Sequence changes in a nanobody designed against corrinoid adenosyltransferase

The target is corrinoid adenosyltransferase, with the sequence: MSIITRRGDDGHTDTMYGGRMPKNSPNVVACGCVDELTSALGMVRVAGVPDEMVEHIATIQKHLISLMGLLSVPEEKREKYLADGYPSLTQEELDWLESIAVEMPTKFEGWVLPGASGHPGAAWLDMARTVCRRAELSAWALGDGASKEACRFLNRLSDILWLWARKLEK

The starting nanobody, numbered sequentially rather than by an antibody scheme, is: QVQLQESGGGLVQAGGSLRLSCAASGSIESIIFVGWYRQAPGKQRELVAVINPVGTNYADSVKGRFTISRDNAKNTVYLQMDSLRPEDTAVYYCNAMWKQRLGQAYWGQGTQVTVSS

Backbone model:
């Protein structure tokens, strides 16, 4: 079955509440960055990382997909999207994310260049980290348009990806 | 061409049940969300139920009576509607957003549900 369509060929995309917006809008750009992040995390999952880390990444990917829904909504319709009750990131998800970071106290020494250890999972975690930072910046660029929980989630996630990479390099 | 096709509407007595189907062209595993909306004559379209990878949610007016679910093998999302009331009478629409087409939402053509007293 083909999912190829031509509706976006004029440089615009349909929004979920009717109307259209340019594909270069900050909303669509932020969505694309988060989508790229889910793909980079997909590479981590297949790069020889521990099973517990794979489980956390799958959960993170589900939350990132939920975030794409919110980011795809034009600013003037965001209140309606939230009032409609789409399952979304909340403080609960931030608390969960912080709880898995606390499980990783470790000592870090010197400079570590991505890929220097030869561990493919660590290298992909460093890649995912940088993609995550770009996604976070693109979400903050929406100003009041992104929820603070979403931006904080992305910020915290980038720290966790860094820590995980350092852990695997040992 | 991405399309959504609703089915399962009809006439039912109050207290009865219907199951609506939203069949998608393409894999629903790539869908960011599927929502069921309804629109009664002279009223605005309102969300009834939504499903995404992290959960489901329902309008207060249907909680406990309606259930949204997905069947990946049939590429279909369902709305099970129990304990139907005359005020549930509306055209029911599904909408979805695909991961491959971020920001682009798709709507079905709608299916009529009529609940007689």
């Amino acid at each position: 079955m083909s999912i190829i369509t031509r509706r976006g060929d004029d440089g615009h995309t349909d929004t979920m509440y009717g109307g259209r917006m340019p594909k270069n809008s900050p909303n669509v750009v932020a969505c694309g960055c988060v989508d790229e992040l889910t793909s980079a995390l997909g590479m981590v999952r297949v790069a020889g990382v521990p099973d517990e880390m794979v489980e956390h990444i799958a959960t993170i990917q589900k939350h990132l997909i939920s975030l794409m829904g919110l980011l795809s909504v034009p600013e003037e319709k965001r209140e309606k999207y939230l009032a409609d009750g789409y399952p979304s990131l909340t403080q609960e998800e931030l608390d969960w994310l912080e709880s898995i970071a606390v499980e990783m106290p470790t000592k870090f020494e010197g400079w570590v260049l991505p890929g220097a250890s030869g561990h493919p999972g660590a290298a992909w975690l460093d890649m995912a980290r940088t993609v995550c930072r770009r996604a976070e910046l693109s979400a903050w660029a929406l100003g009041d348009g992104a929820s603070k929980e979403a931006c904080r989630f992305l910020n915290r996630l980038s720290d966790i990806l860094w820590l995980w990479a350092r852990k695997l390099e040992k | 061409q991405v399309q959504l096709q609703e089915s399962g509407g009809g006439l039912v007595q109050a207290g009865g049940s219907l199951r609506l189907s939203c069949a998608a062209s393409g894999s629903i595993e790539s869908i960011i969300f599927v929502g069921w909306y309804r629109q009664a004559p002279g009223k605005q379209r309102e969300l009834v139920a939504v499903i995404n990878p992290v959960g489901t949610n329902y309008a207060d007016s249907v909680k406990g009576r309606f259930t949204i679910s997905r069947d990946n093998a049939k590429n279909t999302v369902y709305l099970q509607m129990d304990s139907l009331r005359p005020e549930d009478t509306a055209v029911y629409y599904c909408n979805a957003m695909w991961k491959q087409r971020l920001g682009q939402a798709y709507w079905g053509q709608g299916t009529q549900v009529t609940v007689s007293s």

All structures and effects on binding described here are computed predictions, and none has been measured.

The first step, P53R in CDR2, is predicted to hurt binding severely. The binder's Pro53 rests against Lys62 and Ile65 on a target helix, whereas the arginine variant cannot be placed reliably. A long, positive side chain probably suits neither the tight space nor the neighboring lysine. The starting sequence remains the working design.

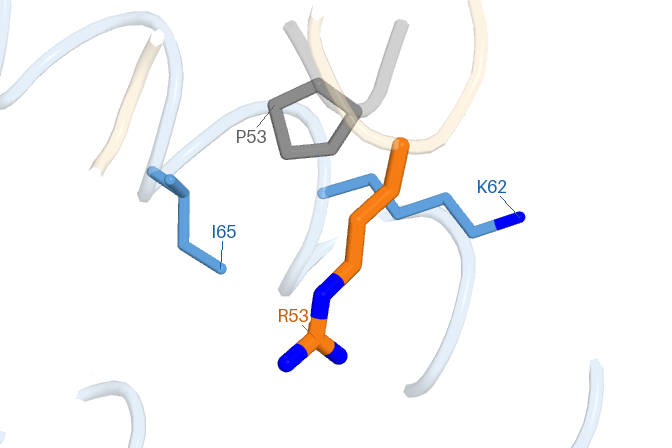
P53R laid onto the earlier pose beside target Lys62 and Ile65, with the old side chain in gray, the new one in orange and target residues in blue. Here and below, any dashes link polar atoms that lie close in one sampled model; the text counts only contacts that most of the models share.

Together, V54A in CDR2 and G103V in CDR3 leave the nanobody a weaker predicted binder. Val54 packs against the target's Lys62, His63 and Pro87, while Gly103 only grazes the target near Thr13 and Ser72. The variant's position is uncertain. Shortening residue 54 may sacrifice useful packing, but the two effects cannot be separated, and neither mutation is kept.

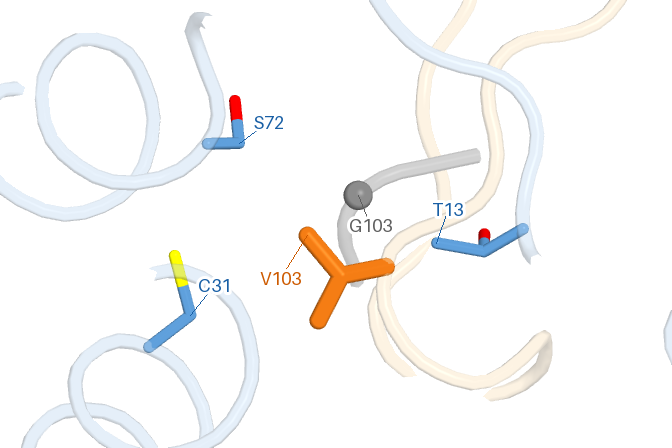
G103V with target Thr13, Cys31 and Ser72.

With G103I and Q104H, both in CDR3, the modelled interaction benefits. The old residues hardly reach the target. Ile103 now packs against target Cys31 and Ser72 and hydrogen-bonds through its backbone to Thr13, while His104 leans on target Arg7. The binder's Asn52 also gains a hydrogen bond to target Ser66. The pair seems to fill unused space and enters the working design.

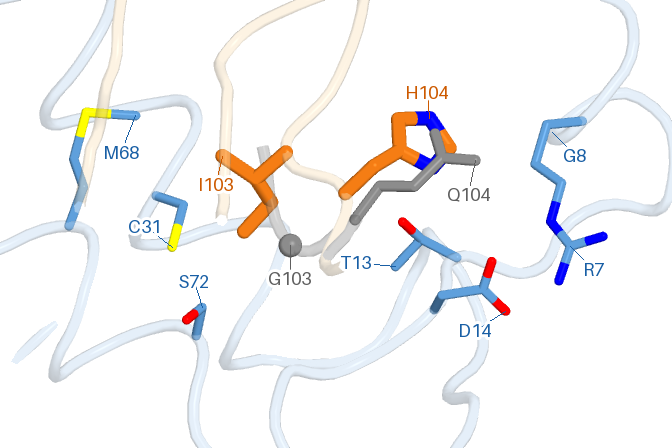
G103I and Q104H with target residues including Arg7, Thr13, Cys31 and Ser72.

After R101S in CDR3, the nanobody is expected to bind much as before. Arg101 lies near the like charge of target Lys23, and serine makes no lasting contact. Removing that possible repulsion brings no evident gain, so arginine stays.

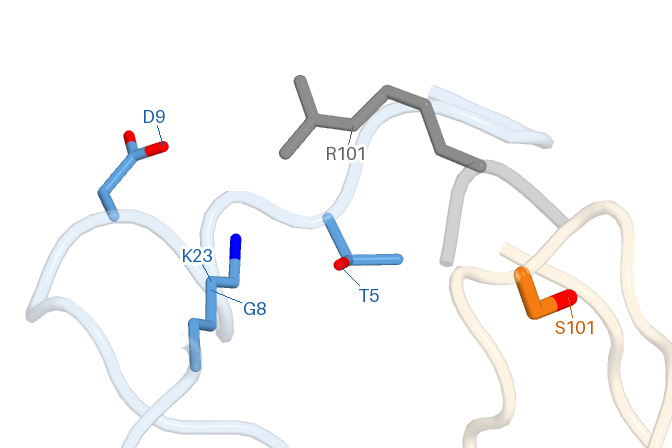
R101S with target Thr5, Gly8, Asp9 and Lys23.

The combination of V34A in CDR1 and K99M in CDR3 seems, in the model, to help binding. Lys99 gives up a salt bridge with target Asp35, and methionine settles against target Met68 instead. Ala34 brushes target Tyr86, where valine had no stable contact, and the binder's Asn57 gains a hydrogen bond to the backbone of target Asp84. Nonpolar packing may be worth more here than the charge pair, although K99M is not tested alone. Both mutations are carried forward.

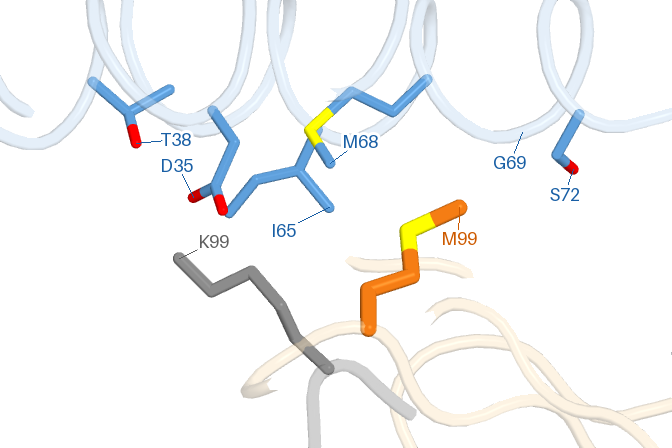
K99M with target residues including Asp35, Ile65, Met68 and Gly69.

G55W in CDR2 and M97T in CDR3 make the nanobody a far weaker predicted binder. Gly55 sits at the edge of target Pro87, and Met97 packs against target Met16. No dependable binding geometry emerges for the variant. Tryptophan could crowd the CDR2 turn, or threonine could be too short to reach the target. The working design is unchanged.

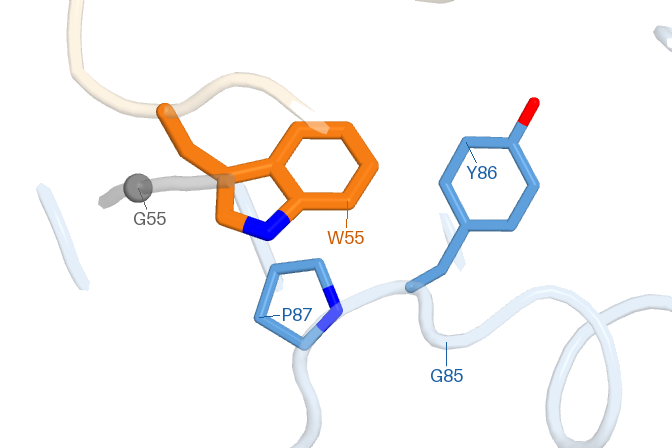
G55W with target Gly85, Tyr86 and Pro87.

The computed interaction suffers badly with A105L in CDR3. Ala105 forms a backbone-to-backbone hydrogen bond with Asp14 on a target strand and packs against Thr15 and Met16. Leucine touches target Met16 and Tyr86 but loses the hydrogen bond. The binder shifts, and its Phe33 comes away from target Met16, Ile65 and Ser66. The larger side chain apparently pries CDR3 off the strand, so alanine is retained.

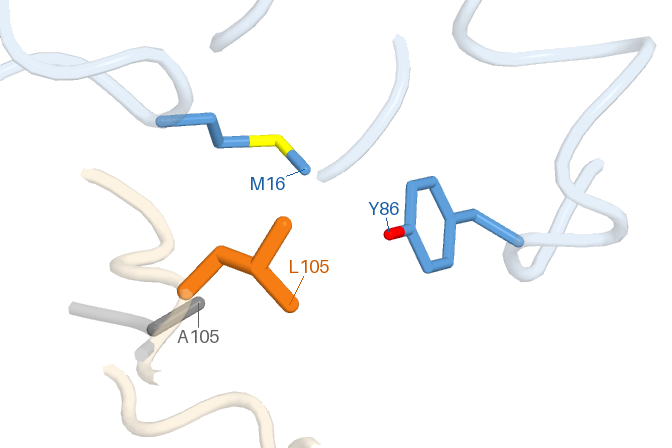
A105L with target Met16 and Tyr86, the old binder laid onto the new pose.

Carrying F33Y, N57L, N95T and Y106L, the nanobody is predicted to bind much less readily. Phe33 in CDR1 is a hub, contacting target Met16, Ile65, Ser66, Gly69 and Tyr86. Asn57 in CDR2 hydrogen-bonds to the backbone of target Asp84. In CDR3, Tyr106 hydrogen-bonds to target Arg7 and Asp14, and Asn95 only skims the surface. Leucine cannot supply those side-chain bonds, but the variant has no trustworthy placement from which to assign blame. All four mutations are dropped.

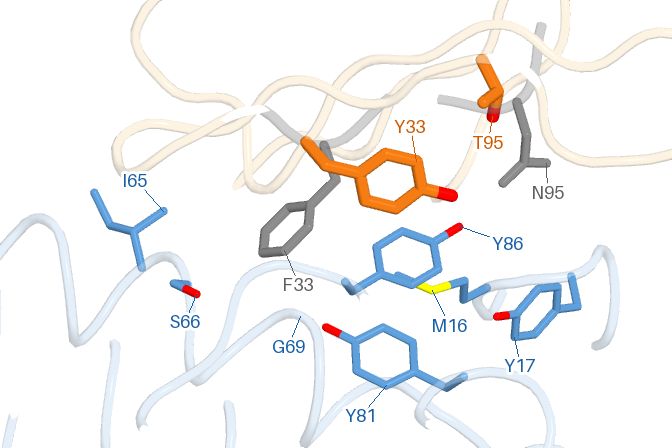
F33Y and N95T with target residues including Met16, Tyr17, Ile65 and Tyr86.

The set A34M, T56Y, N57L and Y106D appears strongly detrimental to predicted binding. Met34 loses alanine's slight contact with target Tyr86, and Tyr56, like threonine, just brushes target Pro87. Leu57 trades a hydrogen bond for packing along target Asp84 to Tyr86. Asp106 forms a salt bridge with target Arg7 but loses tyrosine's contacts with Asp14. The binder moves, pulling Phe33 off target Ile65, Ser66 and Gly69, which plausibly outweighs the new contacts. The set is discarded.

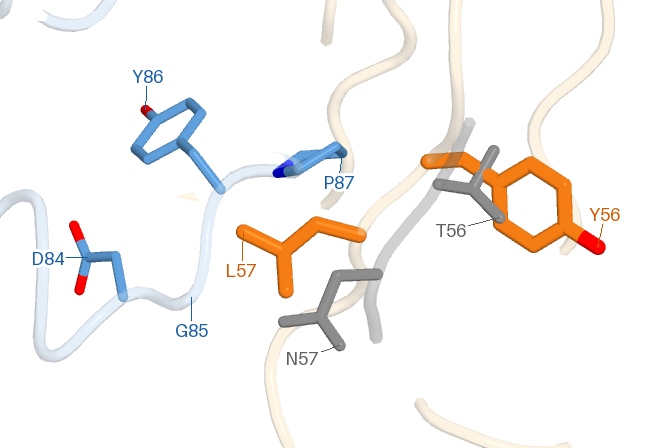
N57L and T56Y with target Asp84, Gly85, Tyr86 and Pro87.

N95L, at the base of CDR3, yields a stronger predicted binder. Asparagine scarcely reaches target Met16 and Tyr17, whereas leucine packs against both, probably a better match for their largely nonpolar side chains. The binder's framework Tyr37 gains a hydrogen bond to target Tyr86, although Phe33 loses its contact with target Met16 and Asn57 its bond to target Asp84. Leu95 joins the working design.

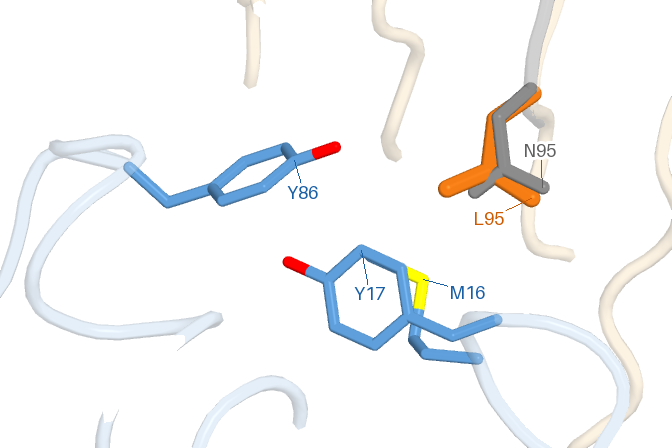
N95L with target Met16, Tyr17 and Tyr86.

For the variant with I32E, L95N, I103K and H104Y, the modelled interaction improves. Glu32 in CDR1 packs against target Ile65, which isoleucine only grazed, while the restored Asn95 gives up leucine's packing. Lys103 leaves target Thr13, Cys31 and Ser72 to hydrogen-bond with Thr5 and the backbone of Ile3. Tyr104 leaves target Arg7, lies across Asp14, Met16, Tyr17 and Gly18, and hydrogen-bonds through its backbone to Asp14. The binder shifts, and CDR3 appears to slide along the target strand by one residue, with Tyr104 perhaps taking over the patch that Leu95 covered. No single mutation can be credited, and all four are adopted.

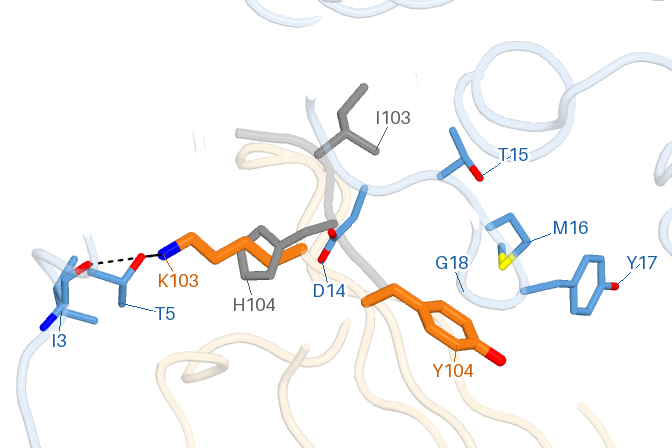
H104Y and I103K with target residues including Ile3, Thr5, Asp14, Met16 and Tyr17.

With E32D, F33Y, L102V and K103P, the nanobody is expected to bind far less readily. Asp32 keeps the contact with target Ile65. Tyr33 adds hydrogen bonds to the target's helical backbone but loses Tyr81. Val102 loses leucine's packing on target Cys31 and its backbone bond to Thr13. Pro103 picks up that bond but abandons target Ile3 and Thr5. The lost CDR3 contacts, or a hydroxyl forced against the helix, could be responsible. None of these mutations is kept.

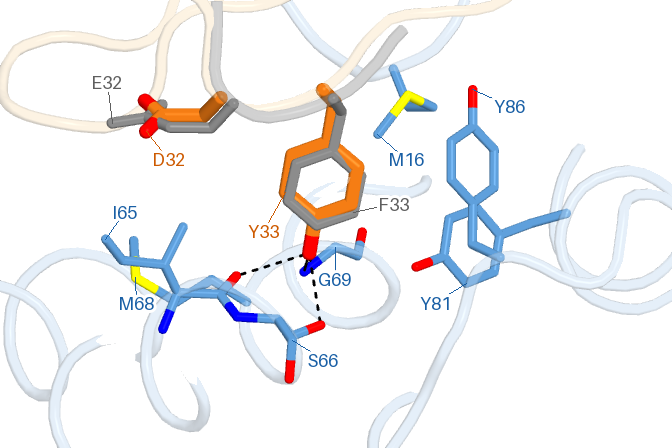
F33Y and E32D with target residues including Met16, Ile65, Ser66, Gly69 and Tyr81.

V54N in CDR2 is predicted to do substantial harm to binding. Valine packs against target Lys62, His63 and Ser66. Asparagine hydrogen-bonds to His63 and Ser66 and reaches Pro87, but loses Lys62. Elsewhere, the binder's Phe33 loses target Met16, and Arg101 loses its bond to target Ile3. The contacts do not fully explain so large a decline, although the new bonds may fail to repay the cost of removing water from a polar amide. Valine stays.

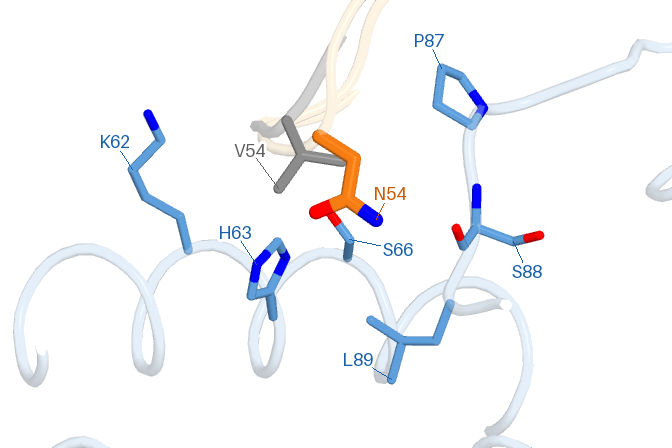
V54N with target residues including Lys62, His63, Ser66 and Pro87.

G55P in CDR2 and R101K in CDR3 leave a much weaker predicted binder. Gly55 has only a glancing contact with target Pro87, and Arg101 in this design hydrogen-bonds to the backbone of target Ile3. The model finds no convincing arrangement for the variant. Proline may distort a turn that needs glycine's flexibility, or lysine may not reproduce arginine's bond. Both are set aside.

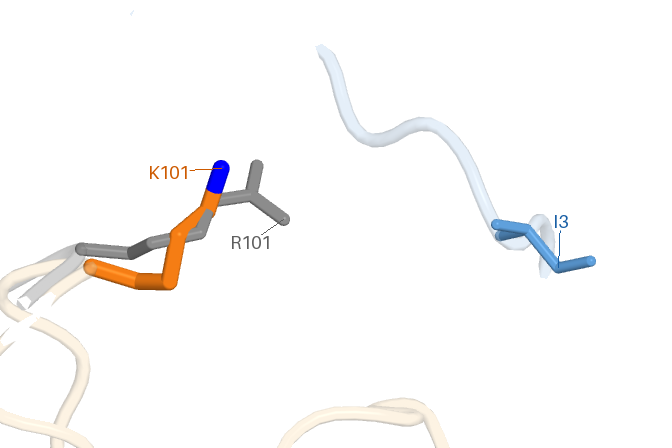
R101K with target Ile3.

The computed interaction deteriorates sharply with N52G and P53L in CDR2. Glycine loses Asn52's packing and hydrogen bond at target Pro87. Leu53 still touches target Lys62 and Ile65 but loses proline's contact with Ser66, and the binder's Phe33 parts from target Met16 and Gly69. Removing both an anchor and a rigid ring probably loosens the loop. The working design stands.

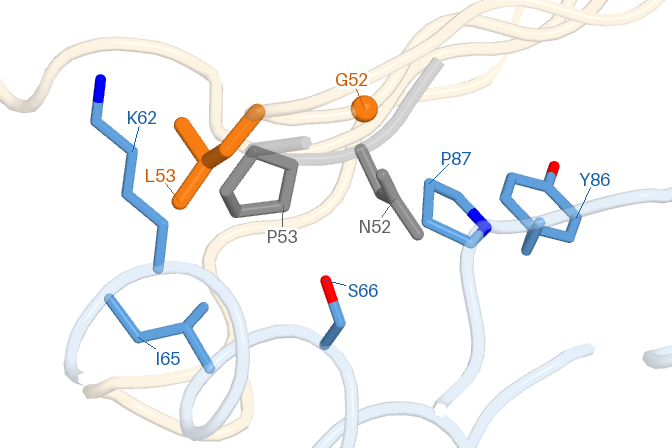
P53L and N52G with target Lys62, Ile65, Ser66, Tyr86 and Pro87.

Given A34M in CDR1 and Y104E in CDR3, the nanobody binds much less readily in the model. Met34 again lacks alanine's light contact with target Tyr86. Glu104 turns toward target Thr5 and Arg7, hydrogen-bonding to the former, and gives up tyrosine's backbone bond to Asp14 and its broad packing. The binder shifts, and Tyr37 loses its bond to target Asp84. Loss of the aromatic ring is a likely cause, though A34M may contribute. Neither is retained.

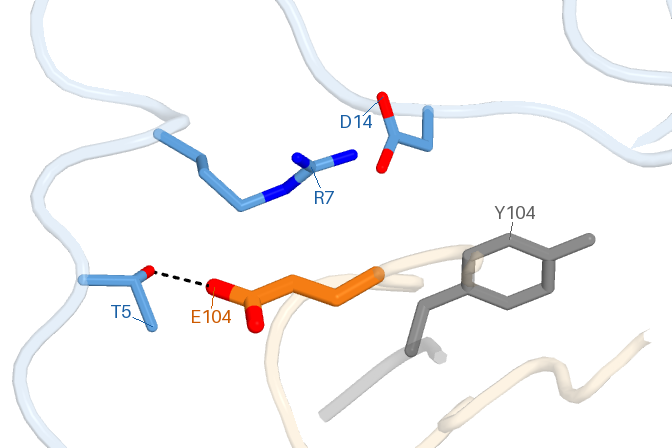
Y104E with target Thr5, Arg7 and Asp14, the old binder laid onto the new pose.

The best design overall carries I32E, V34A, K99M, G103K and Q104Y relative to the start. It has a confidently modelled interface and is predicted to bind far better than the starting nanobody.

Its sequence is: QVQLQESGGGLVQAGGSLRLSCAASGSIESIEFAGWYRQAPGKQRELVAVINPVGTNYADSVKGRFTISRDNAKNTVYLQMDSLRPEDTAVYYCNAMWMQRLKYAYWGQGTQVTVSS

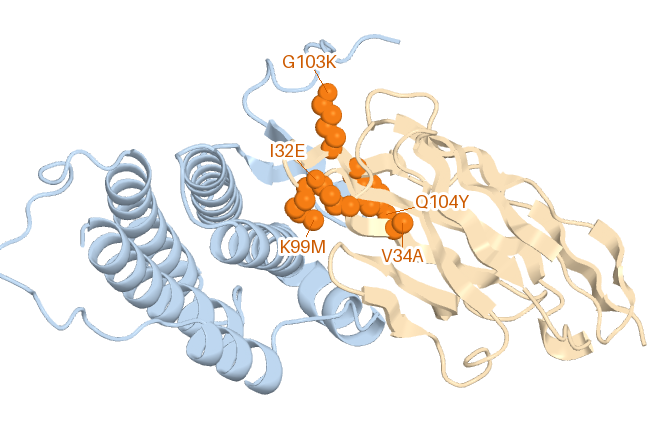
The final complex, with the target in pale blue, the binder in pale orange and side chains that differ from the start as orange spheres.

Against this target, the predictions favor compact, mostly nonpolar binder residues along the target helix from Lys62 to Gly69: phenylalanine at the hub position 33, proline at 53, valine at 54 and methionine at 99. The target segment from Asp84 to Pro87 is held by hydrogen bonds from the binder's Tyr37, Asn52 and Asn57, with packing from Leu47 and Val50. In CDR3, the predictions favor backbone bonds from Leu102 and Tyr104 to target Thr13 and Asp14, and long hydrogen-bond donors at 101 and 103 reaching target Ile3. Target Met16 and Tyr17 appear to reward cover by leucine at 95 or, in the best design, tyrosine at 104.

The clearest changes to avoid are arginine at 53, asparagine at 54 and, while it lies against the target strand, leucine at 105. Tyrosine at 33, methionine at 34, replacement of Gly55 and leucine at 57 also accompany large predicted losses, but only in combination with other mutations. An added hydrogen bond or salt bridge does not reliably improve predicted binding, particularly when Phe33 loses its packing.